# Nanobody Substitutions Against a Cupin

The target is a cupin from Pseudomonadota.

Target sequence: MSTKALAYSQVSPEVIEKFSPPDTLVKGNPKQKVHSFYAANNANFRTGIWEGEVGAYRLEFPAGKHEFFVLKTGEVKVHSDDGSVVTISEGEACVLPGGFKGVFEITKYAAKHFVVLEQA

Starting nanobody, numbered sequentially along the chain: QVQLQESGGGLVQAGGSLRLSCAASGNIRDFKMMGWYRQAPGKEREFVAAILGGDVTLYADSVKGRFTISRDNAKNTVYLQMNSLKPEDTAVYYCASLVARYWGQGTQVTVSS

Predicted starting complex, target first:
């Protein structure tokens, strides 16, 4: 098996458009685009670029799912179920830890580099 | 389980106002983020307003500037002040806990021209 570094400029990513399930929607029905650049370990480790339209939806992670992201453009607010909120601006990083429950609010058309790890 | 009781609906003429209330009981965590949705006959349920973490408020574009969501934490009650009502605002309005993902039974609002 060959192992080498992969620059995103050398990868033609699969692009998937998706919407959150209707029962999770808070405001609007923001279309998401996922540019999948790398996946390993039966897709339990994956990286790419996500884009999202303005809107808001509920987000619930299983205990083993973790996401790191850096916001490339736009602005998002991450509302946790305990009533706290953080605002993520361009260039800032955020971790959505395992078991995260809350509302993901996209206040300006956003793009983020993401890394997702899923563990049993 | 959260219990949600909407009230304040009714018949009103265009240009008028109504204030909806949603009394909530149950686990106080479930009231941290609350919303209002509406459904007109033959249409899908649509978002109207929400009050989220840090008292951040969200509004559908069709109601922004006319409707105001607020809450009274001492009474576990969420309000929707609806001003400058239009016939297209006619719908059943539902209160929701966004934490518990649970809906009330709804209250009818009818706006006559």
């Amino acid at each position: 098996m060959s192992t080498k570094a992969l620059a995103y400029s050398q990868v033609s990513p699969e692009v998937i458009e998706k919407f959150s399930p209707p029962d999770t929607l808070v405001k609007g029905n923001p279309k998401q685009k996922v540019h999948s650049f790398y996946a390993a370990n039966n897709a339990n480790f994956r990286t790419g670029i996500w884009e999202g339209e303005v809107g808001a939806y509920r987000l619930e992670f299983p205990a083993g799912k973790h996401e790191f992201f850096v916001l490339k453009t736009g602005e998002v607010k991450v509302h946790s179920d305990d009533g706290s909120v953080v605002t993520i601006s361009e260039g800032e990083a955020c971790v959505l830890p395992g078991g995260f429950k809350g509302v993901f609010e996209i206040t300006k058309y956003a793009a983020k580099h993401f890394v997702v790890l899923e563990q049993a | 389980q959260v219990q949600l009781q909407e009230s304040g609906g009714g018949l009103v003429q265009a240009g008028g106002s109504l204030r909806l209330s949603c009394a909530a009981s149950g686990n106080i965590r479930d009231f941290k983020m609350m919303g209002w949705y509406r459904q007109a006959p033959g249409k899908e349920r649509e978002f109207v307003a929400a009050i989220l973490g840090g008292d951040v408020t969200l509004y559908a574009d069709s109601v922004k500037g006319r409707f105001t969501i607020s809450r009274d934490n001492a009474k576990n009650t969420v309000y929707l002040q609806m001003n400058s009502l239009k016939p297209e605002d006619t719908a059943v309005y539902y209160c929701a806990s966004l934490v518990a993902r649970y809906w009330g039974q709804g209250t009818q609002v009818t706006v006559s021209s």

Every structure and every binding outcome described here is a computed prediction, and nothing has been measured in a laboratory.

## Met33Asp + Gly53Asn + Val99Gln + Arg101Gln

In the starting nanobody, Met33 in CDR1 packs against the target's Asp81, Gly102 and Val103. Gly53 in CDR2 makes a backbone hydrogen bond to His79. In CDR3, Val99 rests on Asp81, while Arg101 forms a salt bridge with Asp23 and lies against Arg58. What happens when all four positions become acidic or polar together?

The mutant is predicted to weaken binding severely. The model finds no reliable placement for it, so its new contacts cannot be read. One likely factor is that Asp33 brings a negative charge close to the target's Asp81, but the four effects cannot be separated. The starting design remains the running best.

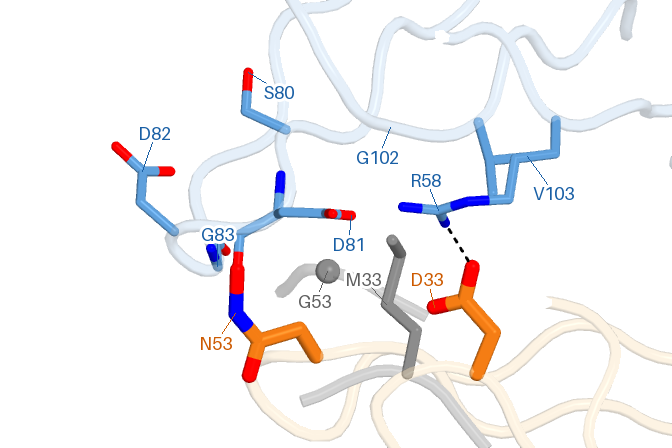
Close-up of Met33Asp and Gly53Asn, with the old side chains in gray, the new ones in orange, and the target's Arg58, Ser80, Asp81, Asp82, Gly83, Gly102 and Val103 in blue. Throughout, dashed lines are the polar contacts of just the one model drawn; the text follows the consensus of the predictions, so the two can differ.

## Leu52Phe

Leu52, in CDR2, packs against the target's His79. Does an aromatic ring serve better here than a branched aliphatic chain?

This substitution is predicted to strengthen binding, and the mutant becomes the running best. Phe52 still packs on His79 and now reaches Val103 as well. Asp61 in the binder's framework gains a salt bridge with the target's Lys27, while Gly53 and Gly54 lose their backbone hydrogen bonds to His79 and Gly83. The larger aromatic surface probably more than repays those losses.

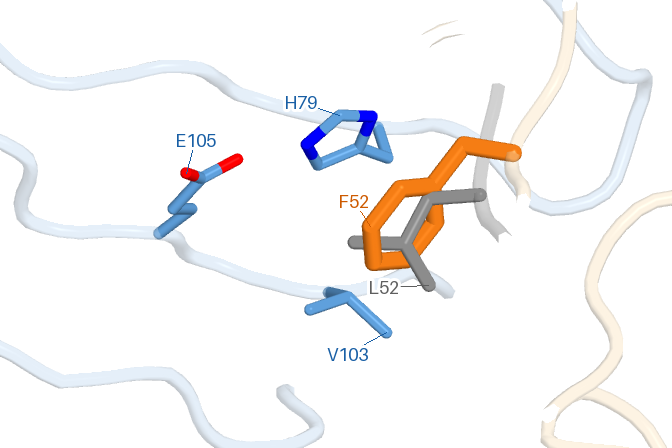
Close-up of Leu52Phe, with the target's His79, Val103 and Glu105.

## Phe52Tyr + Gly53Leu + Gly54Ile + Val99Gly

Phe52 now packs on the target's His79 and Val103. Beside it, Gly53 grazes Gly83 and Val85, and Gly54 lightly meets Gly83. Val99 in CDR3 still covers Asp81. Can CDR2 take a hydroxyl and two bulky side chains while CDR3 gives up its valine?

Together, these changes are predicted to be highly damaging. The modelled complex is too uncertain to show what replaces the old contacts. Leu53 and Ile54 add bulk where two glycines sit close to the target, which may be part of the trouble. The Leu52Phe mutant stays the running best.

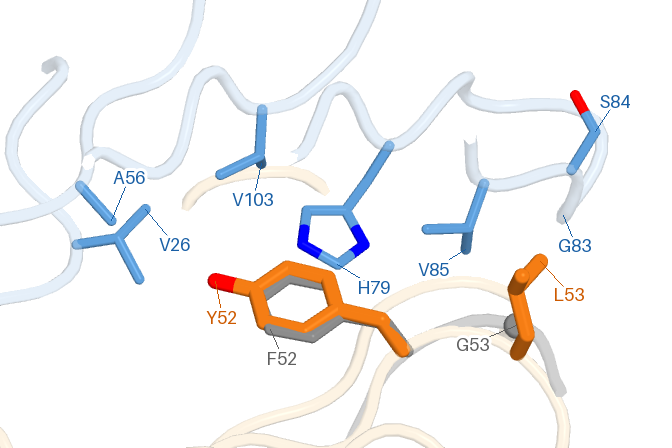
Close-up of Phe52Tyr and Gly53Leu, the variant laid onto the earlier design's pose, with the target's Val26, Ala56, His79, Gly83, Ser84, Val85 and Val103.

## Gly54Lys

Gly54, in CDR2, makes only slight contact with the target's Gly83. With so little to lose, is there room for a long, charged side chain?

The mutant is predicted to bind much more weakly, and the running best is unchanged. Lys54 finds no lasting partner on the target. Around it, Met33 trades Asp81 for His79, Val56 leaves His79, and Leu98 exchanges its backbone hydrogen bond to Arg58 for packing on Val26. A plausible reading is that the added size disturbs a close fit.

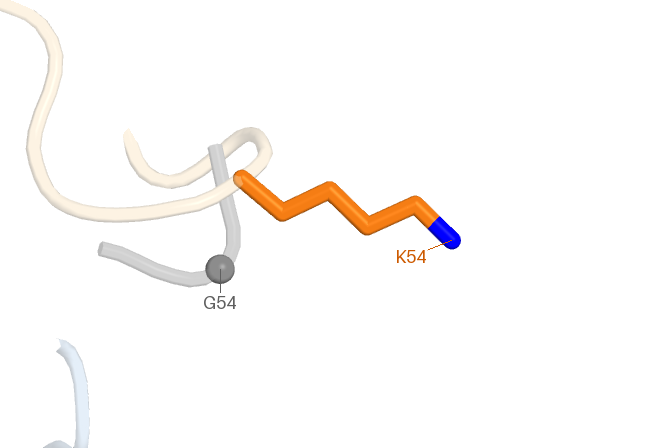
Close-up of Gly54Lys, the old binder laid onto the new pose, with no target residue close enough to be drawn.

## Arg101Leu

Arg101, in CDR3, packs against the target's Arg58 in the running best, although the two carry like charges. Does a nonpolar side chain do this job better or worse?

The substitution is predicted to be tolerated, with binding about the same, so it is not carried forward. Leu101 packs on the target's Thr24 and Arg58. Nearby, Leu98 gains packing on Val26, and Val99 gains a backbone hydrogen bond to Arg58. These new contacts, with the like charges no longer facing each other, may offset what the arginine supplied.

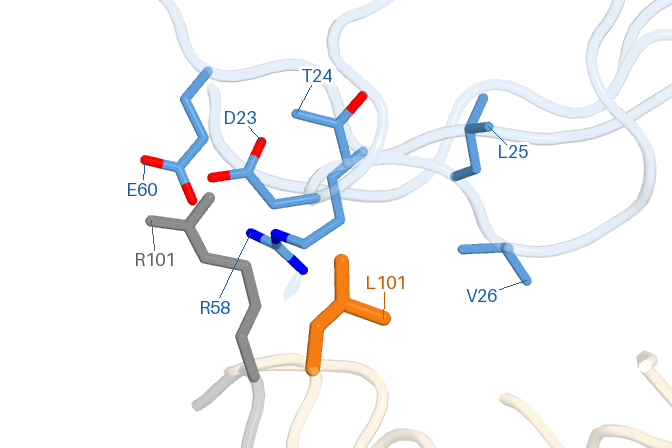
Close-up of Arg101Leu, with the target's Asp23, Thr24, Leu25, Val26, Arg58 and Glu60.

## Val99Gln

Val99, in CDR3, offers the target's Asp81 a small nonpolar surface. Would a side chain able to hydrogen-bond suit this acidic neighbor better?

It is predicted to diminish binding, and the running best keeps its valine. Gln99 does form a side-chain hydrogen bond to the backbone of Asp81, and Met33 gains packing on His79 and Ser80. However, Leu98 loses its backbone hydrogen bond to Arg58. The new polar contact apparently does not cover the cost of the exchange.

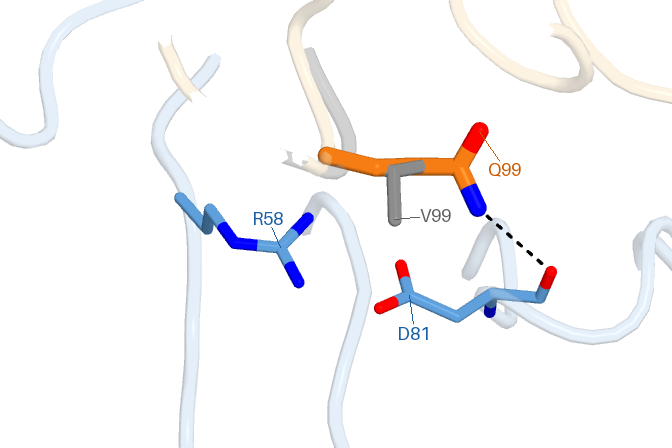
Close-up of Val99Gln, with the target's Arg58 and Asp81.

## Leu58Phe

Leu58, in CDR2, packs against the target's Lys27 and Glu105. An aromatic ring is favored at position 52; does the same idea transfer here?

The mutant ranks far lower than the running best, which stands. No dependable pose emerges, so any contacts of Phe58 remain unknown. Phenylalanine is nonpolar like leucine but larger, so limited space is a reasonable suspicion.

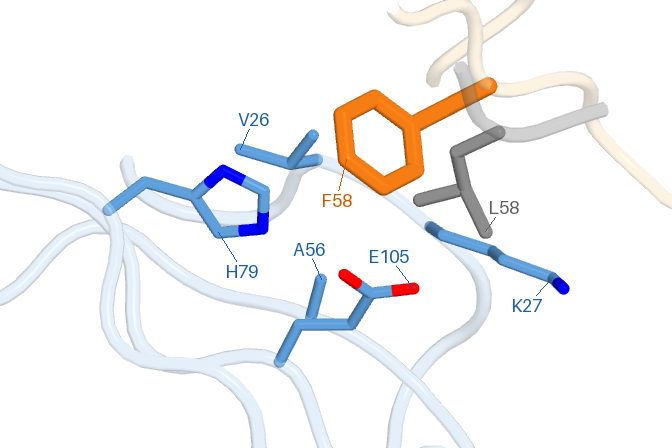
Close-up of Leu58Phe, with the target's Val26, Lys27, Ala56, His79 and Glu105.

## Gly54Thr + Tyr59Gln + Leu98Gln + Val99His

Gly54 lightly touches the target's Gly83. Tyr59 in CDR2 and Leu98 in CDR3 make backbone hydrogen bonds to Lys27 and Arg58, respectively, and Val99 packs on Asp81. Do the two loops withstand four more polar side chains?

Binding is predicted to weaken drastically, leaving the running best in place. The model cannot position this mutant with confidence. Replacing nonpolar Leu98 and Val99 with polar residues may contribute, though nothing here isolates either one.

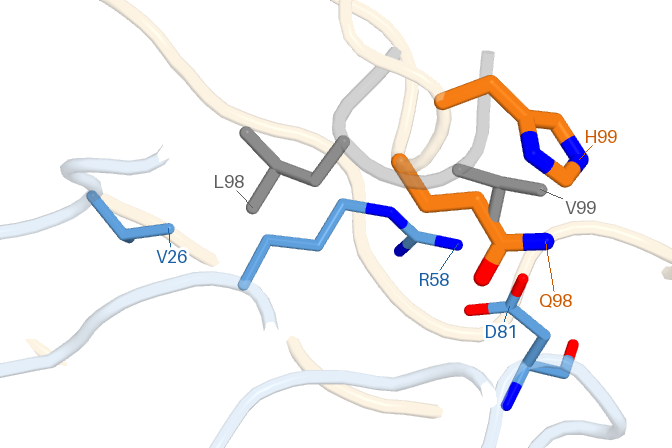
Close-up of Val99His and Leu98Gln, the variant laid onto the earlier design's pose, with the target's Val26, Arg58 and Asp81.

## Ile28Thr + Phe31Leu + Lys32Arg + Val99Ile

Three of these substitutions fall in CDR1. Ile28 and Phe31 have no lasting contact with the target, whereas Lys32 packs on Asp82. The fourth changes Val99, which packs on Asp81. What do these mostly conservative exchanges do as a set?

They are predicted to boost binding, and all four are carried into the new running best. Arg32 keeps its contact with Asp82 and adds a side-chain hydrogen bond to the backbone of Asp81. Ile99 still packs on Asp81, and Met33 shifts from Val103 toward His79 and Ser80. A positive Arg32 suits this acidic patch, but the gain belongs to the set; no single substitution can claim it.

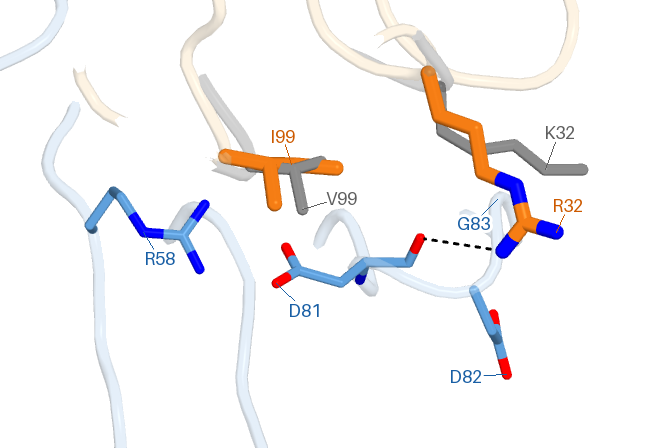
Close-up of Lys32Arg and Val99Ile, with the target's Arg58, Asp81, Asp82 and Gly83.

## Val56Trp + Leu98Gln + Ile99Val + Arg101His

In the new running best, Val56 in CDR2 packs on the target's His79. Leu98 makes a backbone hydrogen bond to Arg58, Ile99 packs on Asp81, and Arg101 holds Asp23 through a salt bridge and a hydrogen bond to its backbone. Can a large ring in CDR2 accompany three changes in CDR3?

The combination is predicted to be severely damaging, so the running best does not change. Its placement on the target is unresolved. Trp56 is far bulkier than valine and may crowd the site, though its share of the loss is unknown.

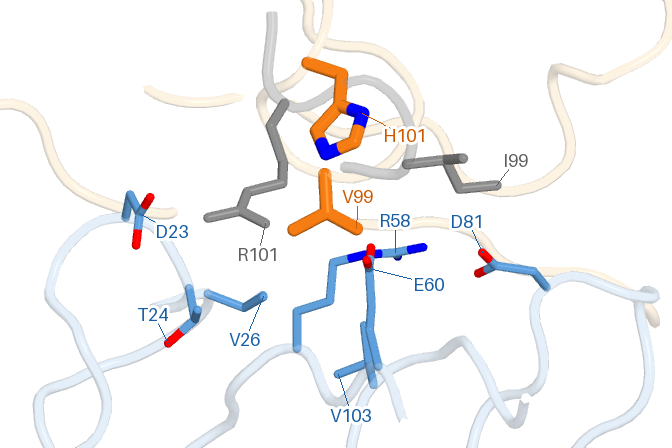
Close-up of Arg101His and Ile99Val, with the target's Asp23, Thr24, Val26, Arg58, Glu60, Asp81 and Val103.

## Arg29Lys + Val56Phe + Leu58Ile + Arg101Leu

Arg29 in CDR1 brushes the target's Asp81, and Val56 packs on His79. Leu58 covers Lys27 and Glu105, while Arg101 pairs with Asp23. Each replacement keeps the charge or nonpolar character of the original, except at position 101. Is that enough?

Apparently not: the mutant is predicted to bind far more weakly, and the running best holds. No trustworthy pose shows why. Arg101Leu alone is tolerated in the earlier running best, so the bulk of Phe56 or the altered shape of Ile58 is a possible, unproven cause.

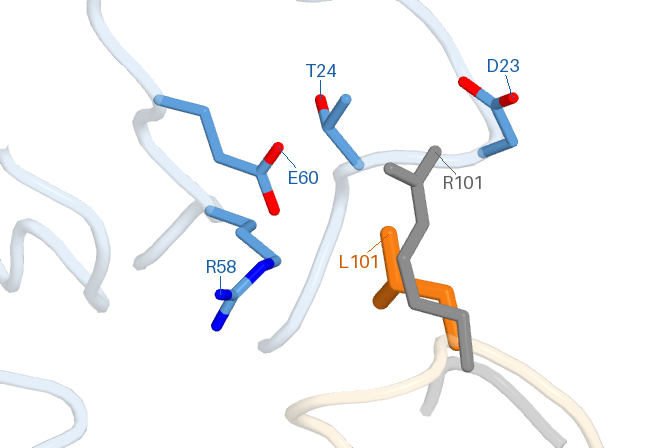
Close-up of Arg101Leu, with the target's Asp23, Thr24, Arg58 and Glu60.

## Val56Met

Val56 packs on the target's His79. How does the site respond to a longer, flexible, nonpolar side chain, with nothing else altered?

Predicted binding is essentially unchanged, and valine remains in the running best. Met56 packs on Lys77 instead of His79. One nonpolar contact seems to substitute for another.

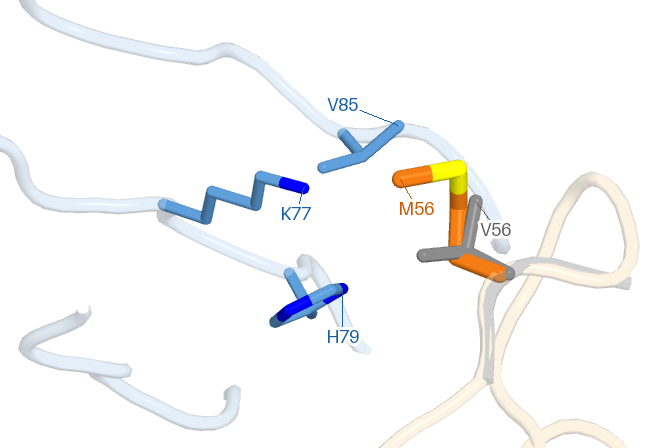
Close-up of Val56Met, with the target's Lys77, His79 and Val85.

## Gly54Gln + Leu58Lys + Tyr59Gln + Ile99Gln

Gly54 skims the target's Gly83, and Leu58 packs on Lys27 and Glu105. Tyr59 makes a backbone hydrogen bond to Lys27, and Ile99 packs on Asp81. What if all four positions become polar or charged?

This mutant ranks far below the running best, which is retained. Its contacts cannot be assigned reliably. Lys58 and Gln99 both replace nonpolar packing, a likely but unseparated part of the penalty.

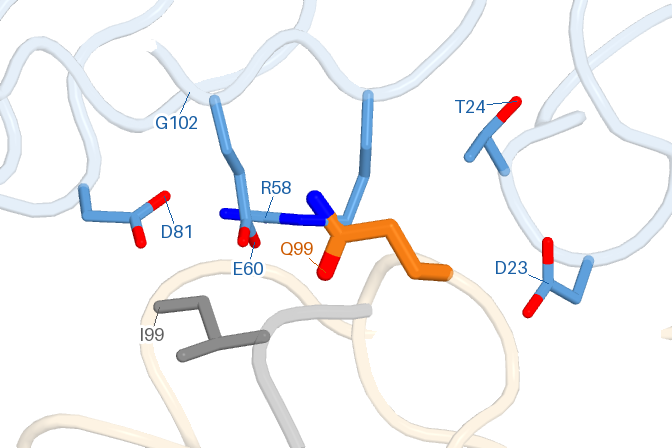
Close-up of Ile99Gln, the variant laid onto the earlier design's pose, with the target's Asp23, Thr24, Arg58, Glu60, Asp81 and Gly102.

## Leu98Glu

Leu98, in CDR3, makes a backbone hydrogen bond to the target's Arg58. Might a negative side chain add an attraction to that arginine?

On the contrary, the substitution is predicted to weaken binding greatly, and Leu98 stays in the running best. The model offers no firm pose. The recorded backbone contact does not explain why the side chain matters so much; an unfavorable swap of nonpolar for charged character is only a tentative inference.

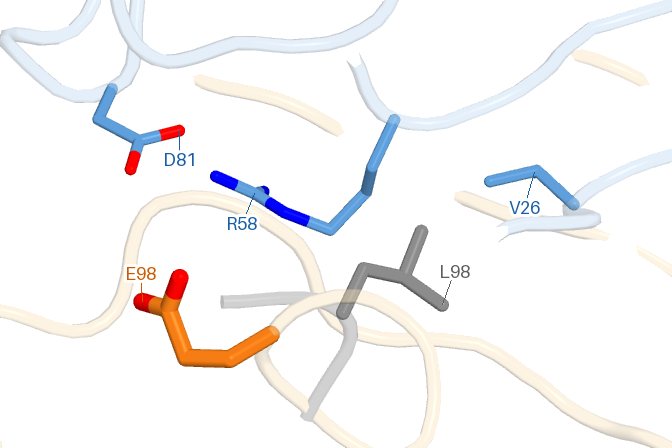
Close-up of Leu98Glu, the variant laid onto the earlier design's pose, with the target's Val26, Arg58 and Asp81.

## Gly53Met + Tyr59Lys + Leu98Pro + Arg101Tyr

Gly53 barely meets the target's Gly83. Tyr59 and Leu98 contribute backbone hydrogen bonds to Lys27 and Arg58, and Arg101 forms a salt bridge with Asp23. Can the interface absorb changes at all four points?

The set is predicted to be extremely damaging, and the running best survives intact. Where the mutant would sit is unclear. Lys59 places a positive charge near the target's Lys27, which may add repulsion, but the individual effects remain entangled.

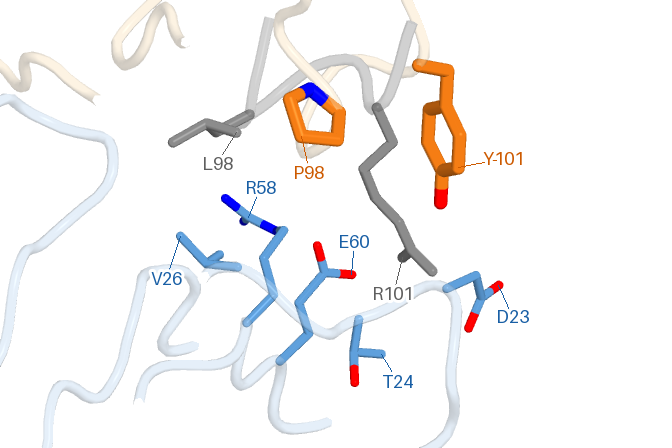
Close-up of Arg101Tyr and Leu98Pro, the variant laid onto the earlier design's pose, with the target's Asp23, Thr24, Val26, Arg58 and Glu60.

## Leu58Asn

Leu58 packs on the target's Lys27 and Glu105. Asparagine is close to leucine in size but polar; does size alone satisfy this position?

Binding is predicted to fall sharply, so the running best keeps Leu58. No settled arrangement of the mutant is available. The loss of nonpolar character is the probable reason.

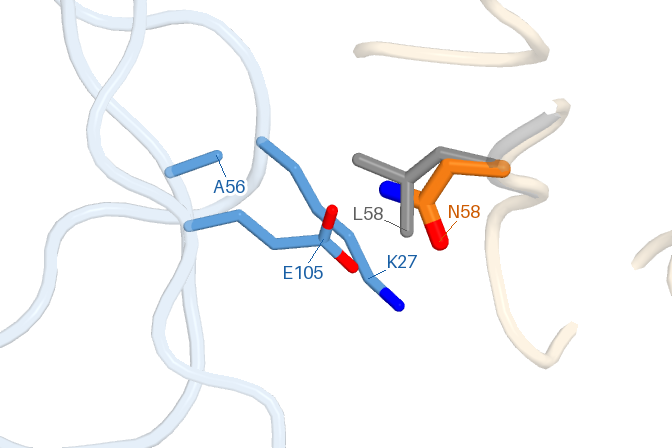
Close-up of Leu58Asn, the variant laid onto the earlier design's pose, with the target's Lys27, Ala56 and Glu105.

## Gly53Leu + Tyr59Asp + Ile99Glu + Arg101His

Gly53 lies lightly against the target's Gly83, and Tyr59 makes a backbone hydrogen bond to Lys27. Ile99 packs on Asp81, and Arg101 pairs with Asp23. How does the interface take two new acids and the loss of an arginine?

The mutant is predicted to bind far less tightly, and the running best is unaltered. The modelling gives no usable picture of its contacts. Glu99 would put a negative charge near the target's Asp81, a plausible source of repulsion within the combined effect.

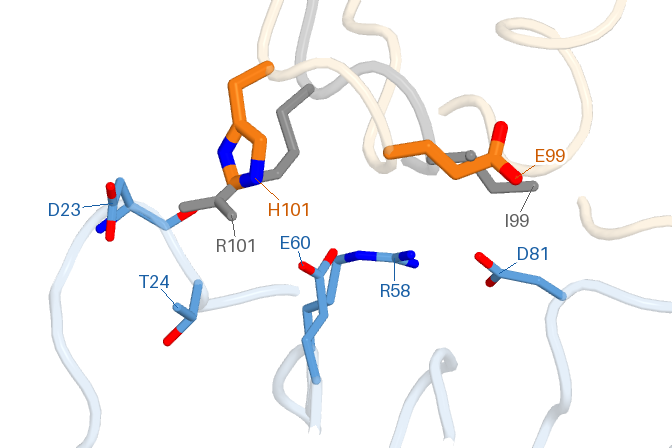
Close-up of Arg101His and Ile99Glu, with the target's Asp23, Thr24, Arg58, Glu60 and Asp81.

## Arg29Tyr + Phe52Val + Leu98Ala + Arg101Lys

Arg29 just reaches the target's Asp81, and Phe52 packs on His79 and Val103. Leu98 makes its backbone hydrogen bond to Arg58, and Arg101 forms a salt bridge with Asp23. Does keeping a positive charge at 101 compensate for smaller side chains at 52 and 98?

It does not: this mutant is predicted to diminish binding profoundly, and the running best stays as it was. Its pose is too doubtful to interpret. Val52 gives up the aromatic surface of Phe52, which may account for some of the loss.

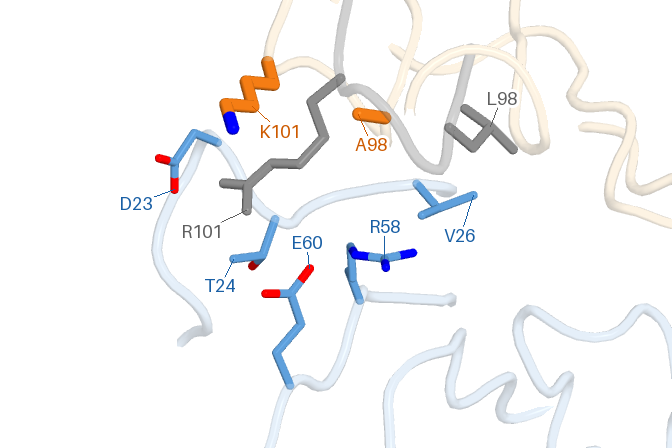
Close-up of Arg101Lys and Leu98Ala, with the target's Asp23, Thr24, Val26, Arg58 and Glu60.

## The Overall Best Design

The overall best is the mutant carrying Leu52Phe together with Ile28Thr, Phe31Leu, Lys32Arg and Val99Ile. It is predicted to bind far more tightly than the starting nanobody, through a confidently modelled interface.

Final sequence: QVQLQESGGGLVQAGGSLRLSCAASGNTRDLRMMGWYRQAPGKEREFVAAIFGGDVTLYADSVKGRFTISRDNAKNTVYLQMNSLKPEDTAVYYCASLIARYWGQGTQVTVSS

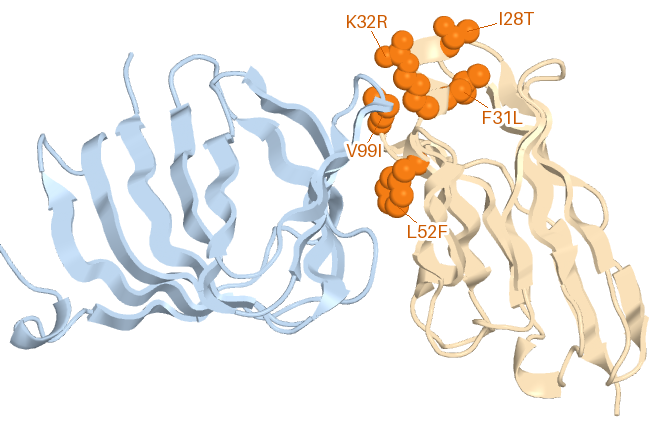
The whole final complex, with the target in pale blue, the binder in pale orange, and the side chains that differ from the start as orange spheres.

## What This Target Wants From a Binder

The predictions favor a nonpolar core in CDR2. Position 52 prefers phenylalanine to leucine, against the target's His79 and Val103. Position 58 wants leucine itself: a larger ring and a polar side chain each fail alone. Position 56 accepts valine or methionine, while its aromatic replacements appear only in failed combinations. Glycine is the safer choice at 54, where lysine alone is very costly; bulk at 53 is also suspect, but is tested only in groups.

In CDR3, leucine at 98 is strongly favored over glutamate, although the contacts do not fully explain why. Position 99 favors valine or isoleucine beside Asp81; glutamine alone weakens predicted binding. Arg101 can pair with Asp23, yet leucine is tolerated there in an earlier background, so the arginine is useful rather than clearly essential.

In CDR1, a positive residue at 32 suits the target's Asp81 and Asp82, with arginine supported only as part of a successful set. Met33 and Tyr59 also contribute contacts, but their replacements are never tested alone. The main things to avoid are polar substitutions in the nonpolar contacts, extra bulk at the close-fitting glycines and, more tentatively, negative charge near Asp81.